# Tuning a minibinder for a secondary thiamine-phosphate synthase enzyme

The target was a protein annotated as a secondary thiamine-phosphate synthase enzyme, or possibly one domain of it. The binding site lay near its N-terminus, where a strand, the following loop and a helix offer backbone hydrogen bonds, hydrophobic surface and charged side chains.

Target sequence: METITLHTTTREQMLDITSAIRELVSTRGWRDGALLLFCPHTTGALTVNEAADPDVARDMTVNMGRLVPRHGDYRHAEGNSDAHIKTSLFGPSLMLIVDGGEVRLGTWQGIYFCEWDGPRSRKLWAQWLAQ

Starting 79-residue minibinder: SAEEHRRRVARTTAETRRLAAARGLKMVSAQVVGDMLAVVFRDADGHIYIISGNPYKHPFEELIDAVAEARREEEAARQ

Modelled complex:
Amino acid sequence: METITLHTTTREQMLDITSAIRELVSTRGWRDGALLLFCPHTTGALTVNEAADPDVARDMTVNMGRLVPRHGDYRHAEGNSDAHIKTSLFGPSLMLIVDGGEVRLGTWQGIYFCEWDGPRSRKLWAQWLAQ
Amino acid sequence: SAEEHRRRVARTTAETRRLAAARGLKMVSAQVVGDMLAVVFRDADGHIYIISGNPYKHPFEELIDAVAEARREEEAARQ
């Protein structure tokens, strides 16, 4: 199992981590199989969505804040229930195809780490599953 | 201006590469999205590190130092 360390500097951010994942695959020489990514945090998530236009991630972040407001009828003492909800809406894991040493993504797709309660030091787990 | 922003990003990227190299971290990539600069590093053991911040607001030196400290603590824990 590999660990990727991230440091975020804003409360909410969709961070394109595609180049980091490709570098990991290249450095480890992983050629054919699946890569499990897992976010072991309750206020950070993973998703695959359009990265070719960065306005997509910006629009998703802004409008997720309207859909799940920071303030509301929440009992959680830390005051970050919106971040917990957004984390579950995006999900904690991704399964990626690696074929011929290449992470297989569609033309427009990138891999996002979604920070919902930063700034924070975060970890991602990457588990290689050889074909 | 767009030109001034590009120059600031280039200076921050170059300084970040130098500071990271002094701490045993190779810069793999740097990407700009809006006003955020995201940088990916790799250490000699192939571990991956990511920092992201606004180069006008966030002192990247402190982010690099935090990465280097966390790396040293992990190395010590393995012994």
């Amino acid at each position: 199992m590999e660990t990727i360390t991230l440091h975020t500097t804003t409360r909410e951010q969709m961070l394109d981590i595609t180049s980091a994942i490709r570098e990991l695959v290249s450095t480890r020489g992983w050629r054919d199989g699946a890569l499990l990514l897992f976010c072991p945090h309750t206020t950070g998530a993973l998703t695959v969505n359009e990265a070719a236009d960065p306005d997509v991630a910006r629009d998703m972040t802004v409008n997720m804040g309207r859909l799940v407001p920071r303030h509301g009828d929440y009992r959680h003492a830390e005051g970050n229930s919106d971040a917990h909800i957004k984390t579950s809406l995006f999900g904690p894991s991704l399964m990626l195809i690696v074929d011929g040493g290449e992470v297989r993504l569609g033309t427009w797709q990138g891999i996002y780490f979604c920070e919902w309660d930063g700034p924070r030091s975060r970890k991602l787990w990457a588990q290689w599953l050889a074909q | 201006s767009a030109e001034e922003h590009r120059r600031r990003v280039a200076r921050t990227t170059a300084e970040t590469r130098r500071l990271a190299a002094a701490r045993g971290l190779k810069m793999v990539s740097a990407q700009v999205v809006g006003d955020m600069l995201a940088v990916v590093f790799r250490d000699a053991d192939g571990h991956i590190y990511i920092i992201s911040g606004n180069p006008y607001k966030h002192p990247f030196e402190e982010l690099i130092d935090a990465v280097a400290e966390a790396r040293r603590e992990e190395e010590a824990a393995r012994q």

The binder's third strand paired with the target's backbone at Thr5 and His7, flanked by contacts from its other strands and second helix. Each variant was built on, and compared with, the best design so far, called the reference. All structures and effects on binding were computed predictions, and none was measured.

## 1. Positions 47 and 66

With binder histidine 47 changed to asparagine and alanine 66 to isoleucine, the predicted grip on the target was far tighter. His47 had grazed target Glu2 and Arg28, and Asn47 grazed only Arg28. On the second helix, Ala66 had hardly reached target His7, whereas Ile66 packed against it, as binder Ile51 ceased to. Binder Val67 and Glu74 also settled against target Leu6 and Thr3. Closer helix packing was a plausible cause, though neither mutation was tested alone here. Both were carried forward in the new reference.

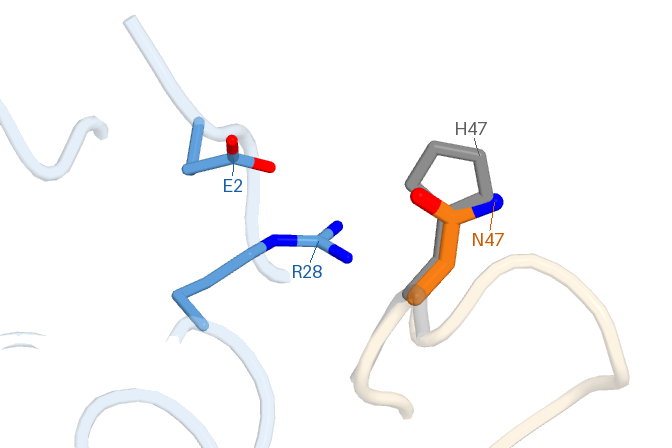
Histidine 47 to asparagine near target Glu2 and Arg28, with the old side chain gray, the new one orange and target residues blue. Only one of the repeated predictions is pictured each time, with dashes for its possible hydrogen bonds; a bond that most other predictions lack is treated as absent in the text.

## 2. Positions 33 and 49

Valine 33 to phenylalanine with tyrosine 49 to arginine sharply lowered the predicted affinity. On the first strand, Val33 had skimmed target Pro54, while Phe33 packed against Pro54, Ala57 and Tyr112. Arg49, like the tyrosine, only brushed target Thr5. Binder Arg42 and Asp45, however, lost their hydrogen bonds to target Thr27 and Arg28, so new packing came with losses elsewhere.

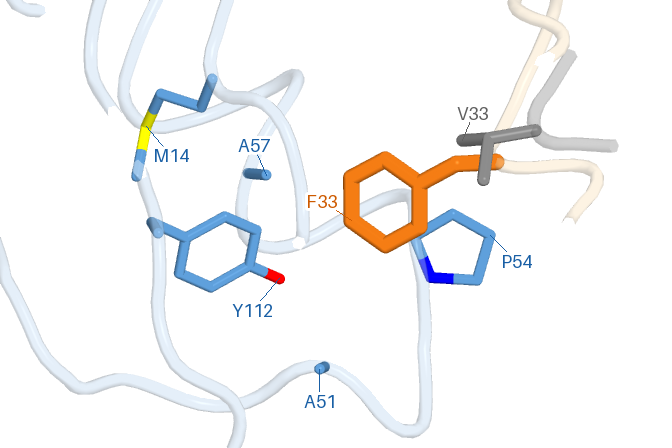
Valine 33 to phenylalanine, with target residues including Pro54, Ala57 and Tyr112.

## 3. Positions 28 and 48

Valine 28 to histidine plus isoleucine 48 to valine was predicted to make a far poorer binder. Val28 had rested on target Glu23, and Ile48, on the pairing strand, had nestled among target Ile4, Ala20, Glu23 and Leu24. The variant could not be placed reliably on the target. A shorter side chain may have underfilled that largely hydrophobic patch, but the histidine could also have been responsible.

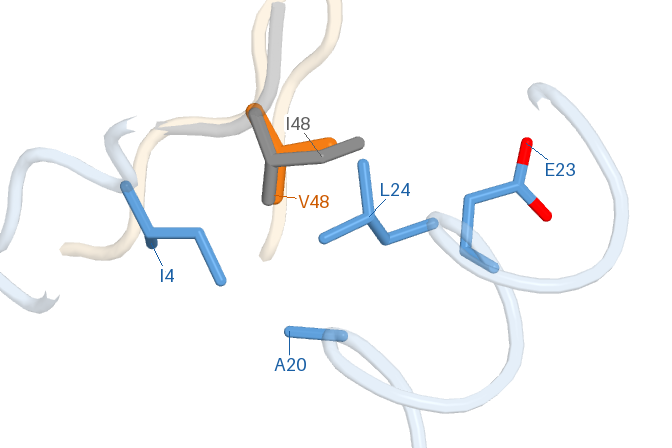
Isoleucine 48 to valine among target Ile4, Ala20, Glu23 and Leu24.

## 4. Position 38

In the alanine 38 to glycine variant, the binder's modelled hold was weaker. Ala38, on the second strand, had lightly touched target Leu15, and glycine made no lasting contact. Binder Val67 also left target Leu6 and His7, and binder Glu74 left Thr3. Losing so marginal a methyl group did not readily explain those shifts.

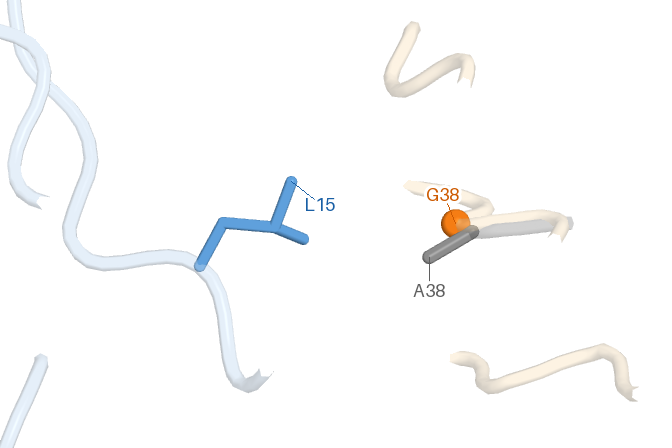
Alanine 38 to glycine beside target Leu15.

## 5. Positions 31 and 50

The complex bearing glutamine 31 to asparagine and isoleucine 50 to phenylalanine was expected to be much looser. Position 31 traded a glancing contact with target Asp16 for one with Ser19. Ile50 had packed against target Ile4, Leu6, Ile17 and Ala20; Phe50 kept its backbone pairing and reached Leu15, but gave up Ile4 and Ala20.

Binder Val40 gained contact with target Ser19, while binder Ser29 lost its hydrogen bond there and binder Ser52 lost its backbone bonds to target His7 and Thr9. The ring may have pried the paired strands apart at one end.

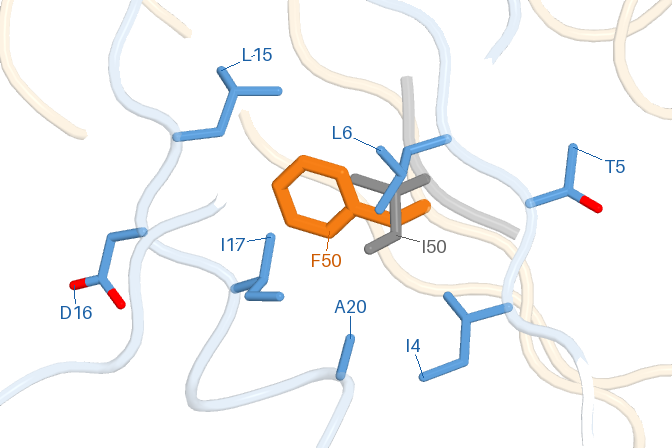
Isoleucine 50 to phenylalanine, with target residues including Ile4, Leu6, Leu15, Ile17 and Ala20.

## 6. Position 66

As a result of isoleucine 66 to aspartate, predicted affinity decreased. The short, charged side chain scarcely met target His7, where isoleucine had packed. The contacts of binder Val67 with target Leu6 and binder Glu74 with target Thr3, both gained in variant 1, disappeared. This suggested that Ile66 helped seat the helix.

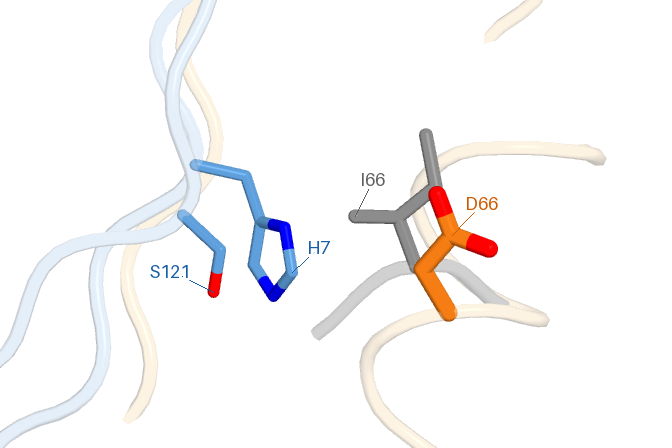
Isoleucine 66 to aspartate near target His7 and Ser121.

## 7. Position 36

The methionine 36 to asparagine variant's computed grip was far looser. Met36, on the second strand, had lain against Thr10 in the target's loop, while Asn36 merely brushed target Gln13. Methionine's long, flexible, nonpolar side chain probably covered surface that a short amide could not.

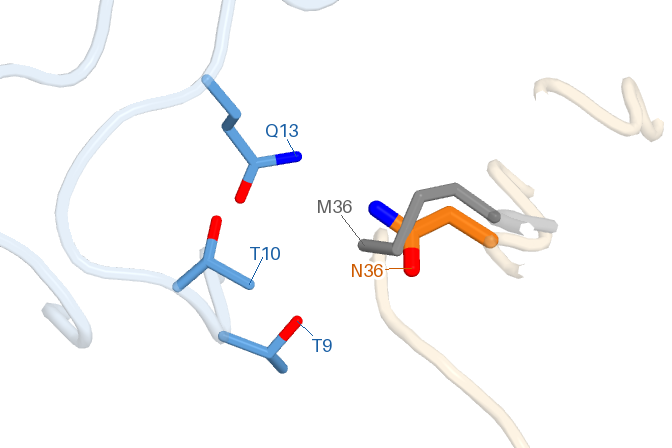
Methionine 36 to asparagine near target Thr9, Thr10 and Gln13.

## 8. Positions 29 and 74

Serine 29 to alanine together with glutamate 74 to tyrosine lowered the predicted affinity. Alanine lacked the hydroxyl through which Ser29 had bonded to target Ser19. On the second helix, Glu74 had packed against target Thr3, and Tyr74 found no stable partner. Either loss could have mattered.

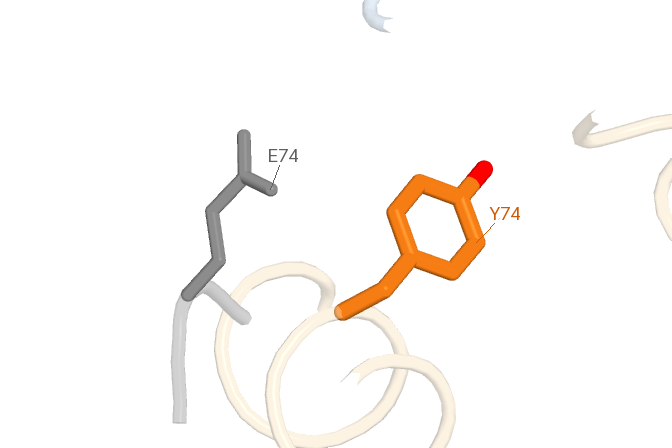
Glutamate 74 to tyrosine, with the old binder laid onto the new pose and no target residue close enough to draw.

## 9. Positions 49 and 67

Tyrosine 49 to glutamate and valine 67 to leucine gave what was predicted to be a much poorer binder. Glu49 sat closer against target Thr5 than tyrosine had. Leu67 kept valine's contact with target His7 but not Leu6, binder Ile66 came off His7, and binder Arg42 lost its hydrogen bond to target Thr27. Leucine may have displaced the helix, though its share of the loss was unclear.

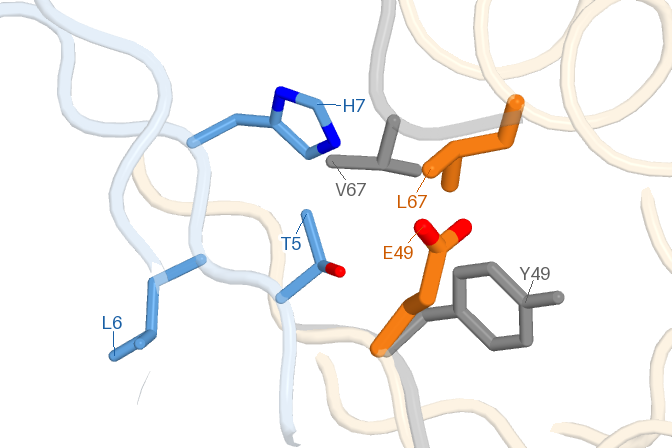
Valine 67 to leucine and tyrosine 49 to glutamate, with target Thr5, Leu6 and His7.

## 10. Positions 28 and 40

With valine 28 to arginine and valine 40 to isoleucine, the predicted hold was far weaker. Arg28 still packed against target Glu23 and added a salt bridge to it. Ile40, on the second strand, extended valine's contact with target Ala20 to Ser19, while binder Ser29 lost its hydrogen bond to that serine. Extra bulk may have crowded the target's helix.

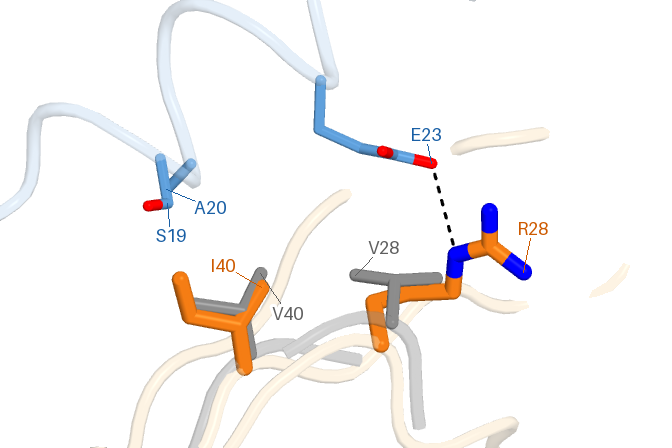
Valine 40 to isoleucine and valine 28 to arginine, with target Ser19, Ala20 and Glu23.

## 11. Positions 40 and 63

Valine 40 to glutamate with leucine 63 to isoleucine was predicted to loosen the complex greatly. Val40 had packed against target Ala20 and Leu63 against target Thr9, but the variant had no dependable docked position. Burying a carboxylate against alanine would be costly, although the altered branching at helix position 63 could have contributed.

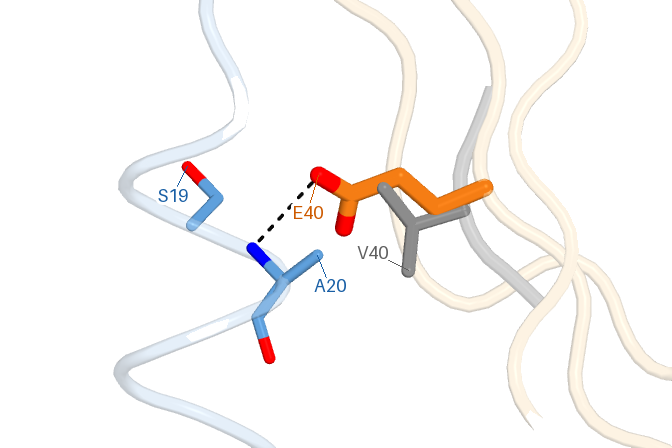
Valine 40 to glutamate near target Ser19 and Ala20.

## 12. Position 49

After tyrosine 49 to phenylalanine, computed affinity fell steeply. Phe49 packed against target Thr5, which tyrosine had only skimmed, yet binder Ser52, Val67 and Glu74 lost their packing with target Leu15, Leu6 and Thr3, respectively. Every variant replacing Tyr49 fared much worse, and this one removed only its hydroxyl. That group may have supported the binder's own structure, since its target contacts offered no explanation.

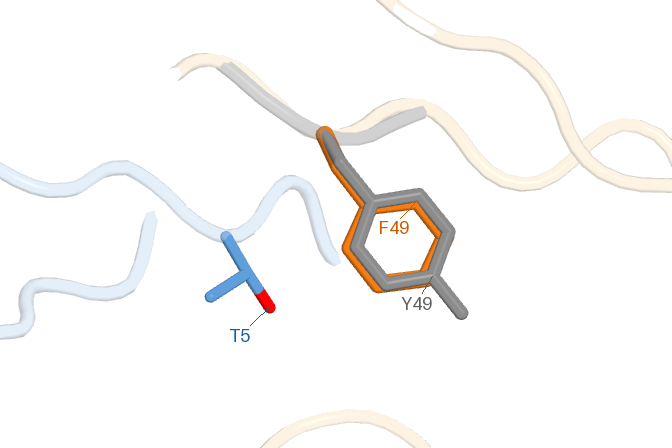
Tyrosine 49 to phenylalanine beside target Thr5.

## 13. Position 58

The histidine 58 to glutamine variant was predicted to grip far more loosely. His58, in a binder loop, had packed against target Thr9, which glutamine hardly reached. Binder Val67 and Glu74 again slipped off target Leu6 and Thr3. A flat, rigid ring probably covered the threonine better than a flexible amide.

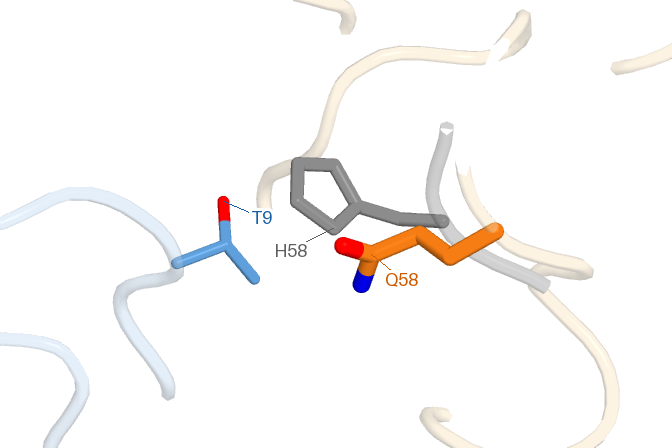
Histidine 58 to glutamine beside target Thr9.

## 14. Positions 48 and 66

Isoleucine 48 to phenylalanine plus isoleucine 66 to leucine severely cut the modelled affinity. No trustworthy arrangement emerged to replace Ile48's fit against target Ile4, Ala20, Glu23 and Leu24, or Ile66's against His7. Alongside variant 3, this hinted that position 48 needed a particular size, although both variants carried a second mutation.

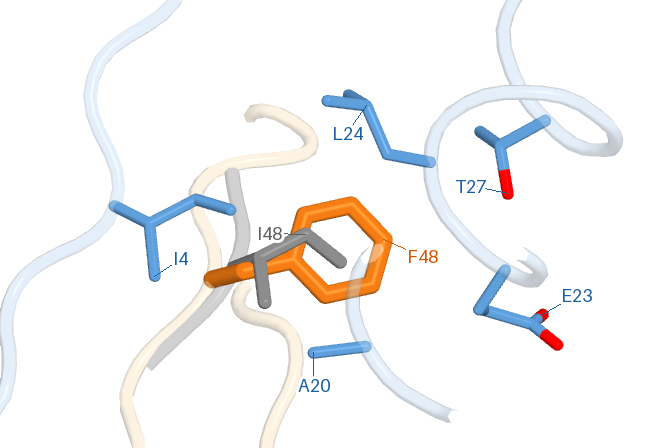
Isoleucine 48 to phenylalanine among target Ile4, Ala20, Glu23, Leu24 and Thr27.

## 15. Position 63

Leucine 63 to phenylalanine was expected to produce a far poorer binder. Leu63 had packed against target Thr9, but Phe63 made no consistent target contact. Binder His58 lost Thr9 too, and binder Ser52 and Val67 lost their packing with target Leu15 and Leu6, although binder Ile51 regained target His7. The ring seemed too bulky for this corner.

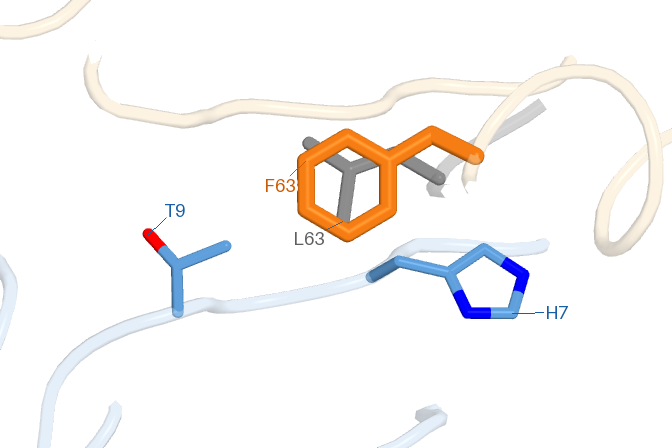
Leucine 63 to phenylalanine near target His7 and Thr9.

## 16. Positions 42 and 53

In the variant with arginine 42 to lysine and glycine 53 to glutamate, the modelled hold was much weaker. On the second strand, Lys42 preserved arginine's salt bridge to target Glu23 and hydrogen bond to Thr27. Glu53, on the third strand, packed against and bonded to target Thr9, which glycine had only grazed. Binder His58 lost that threonine, and binder Glu74 lost target Thr3. The glutamate may have displaced a more useful contact, though lysine could not be cleared.

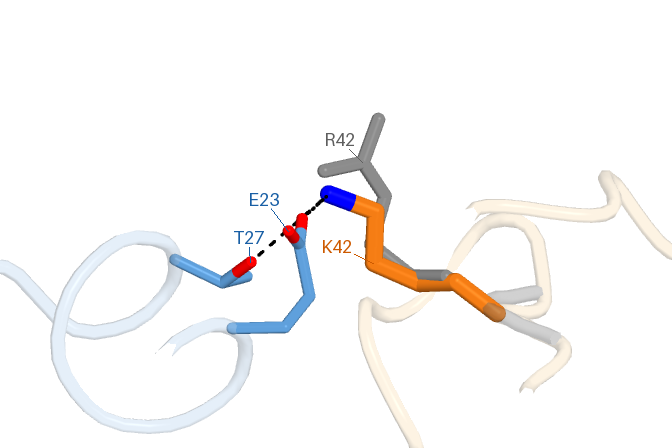
Arginine 42 to lysine with target Glu23 and Thr27.

## 17. Position 12

The complex bearing threonine 12 to valine was predicted to be tighter. Neither side chain, on the binder's first helix, made sustained contact with the target, so the interface did not explain the gain. Swapping a hydroxyl for a methyl may have improved the binder's internal packing. This variant became the reference.

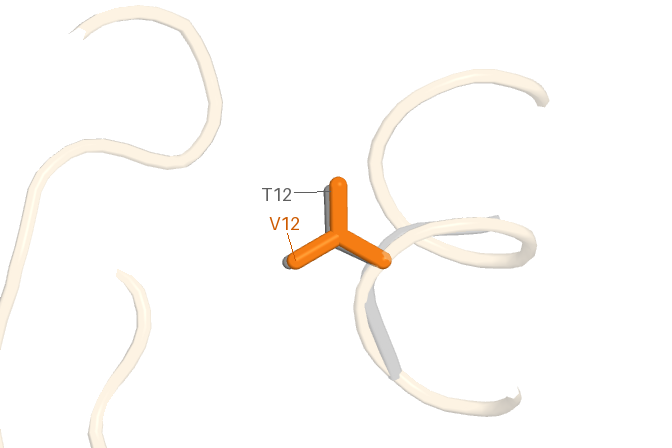
Threonine 12 to valine, with no target residue near enough to draw.

## 18. Positions 42 and 47

As a result of arginine 42 to alanine and asparagine 47 to glutamate, expected affinity dropped sharply. Ala42 forfeited the salt bridge to target Glu23 and hydrogen bond to Thr27. Where Asn47 had grazed target Glu2 and Arg28, Glu47 formed a salt bridge with Arg28 but sat near Glu2's like charge.

Binder Lys26 took up a salt bridge with target Glu23, and binder Tyr49 and Ile51 packed against target Thr5 and His7. Meanwhile, binder Val67 left target Leu6 and His7, and binder Arg71 lost its bond to the target's Thr3 backbone. Losing the arginine, adding repulsion, or both plausibly outweighed the gains.

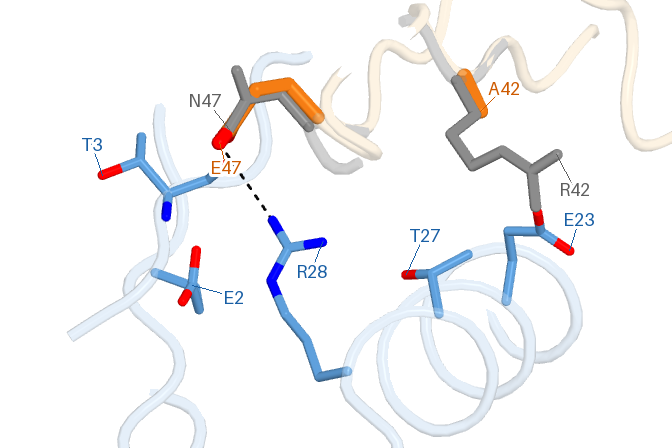
Asparagine 47 to glutamate and arginine 42 to alanine, with target Glu2, Thr3, Glu23, Thr27 and Arg28.

## 19. Position 38

Alanine 38 to glycine, now in a binder carrying Val12, left the predicted grip about the same, and the reference stayed. The faint contact with target Leu15 vanished as in variant 4, but without the losses along the binder's helix. That contact was therefore probably not essential, and the mutation's effect may have depended on the rest of the binder.

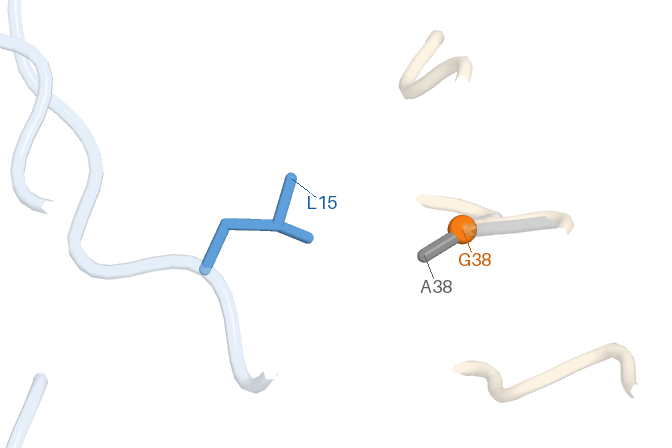
Alanine 38 to glycine beside target Leu15.

## The resulting design

The best design was variant 17, combining threonine 12 to valine, histidine 47 to asparagine and alanine 66 to isoleucine. It was predicted to bind far better than the starting design, with a confidently modelled interface.

Final sequence: SAEEHRRRVARVTAETRRLAAARGLKMVSAQVVGDMLAVVFRDADGNIYIISGNPYKHPFEELIDIVAEARREEEAARQ

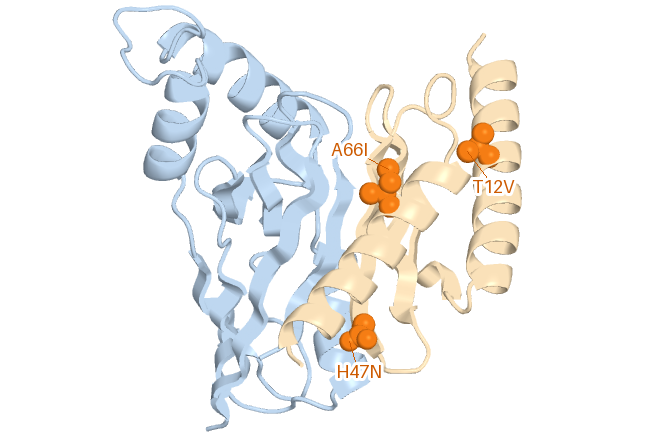
The whole final complex, with the target pale blue, the binder pale orange and side chains that differ from the start as orange spheres.

## What this target wants

The predictions favored a binder strand paired with target Thr5 and His7, with Ser52 extending the hydrogen bonding to Thr9 and Gln13. Medium-sized, branched hydrophobic side chains carried the core: binder Ile48 and Ile50 against target Ile4, Leu6, Ile17, Ala20 and Leu24, with the smaller Val40 over Ala20. On the binder's helix, nonpolar Ile66 and Val67 covered target His7 and Leu6.

At the target's Thr9 and Thr10, single mutations supported the binder's long Met36, flat His58 and aliphatic Leu63. They also supported Tyr49 and Val12, despite little or no target contact. Evidence for the polar rim came only from paired mutations, which favored keeping binder Ser29 opposite target Ser19, positive Arg42 opposite Glu23 and Thr27, and Glu74 by Thr3 and Lys123.

The predictions argued against phenylalanine at binder positions 49 and 63, aspartate at 66, and amides at 36 and 58. More tentatively, they disfavored resizing binder positions 40, 48 or 50, placing acids at 40, 47 or 53, and adding contacts that displaced existing ones.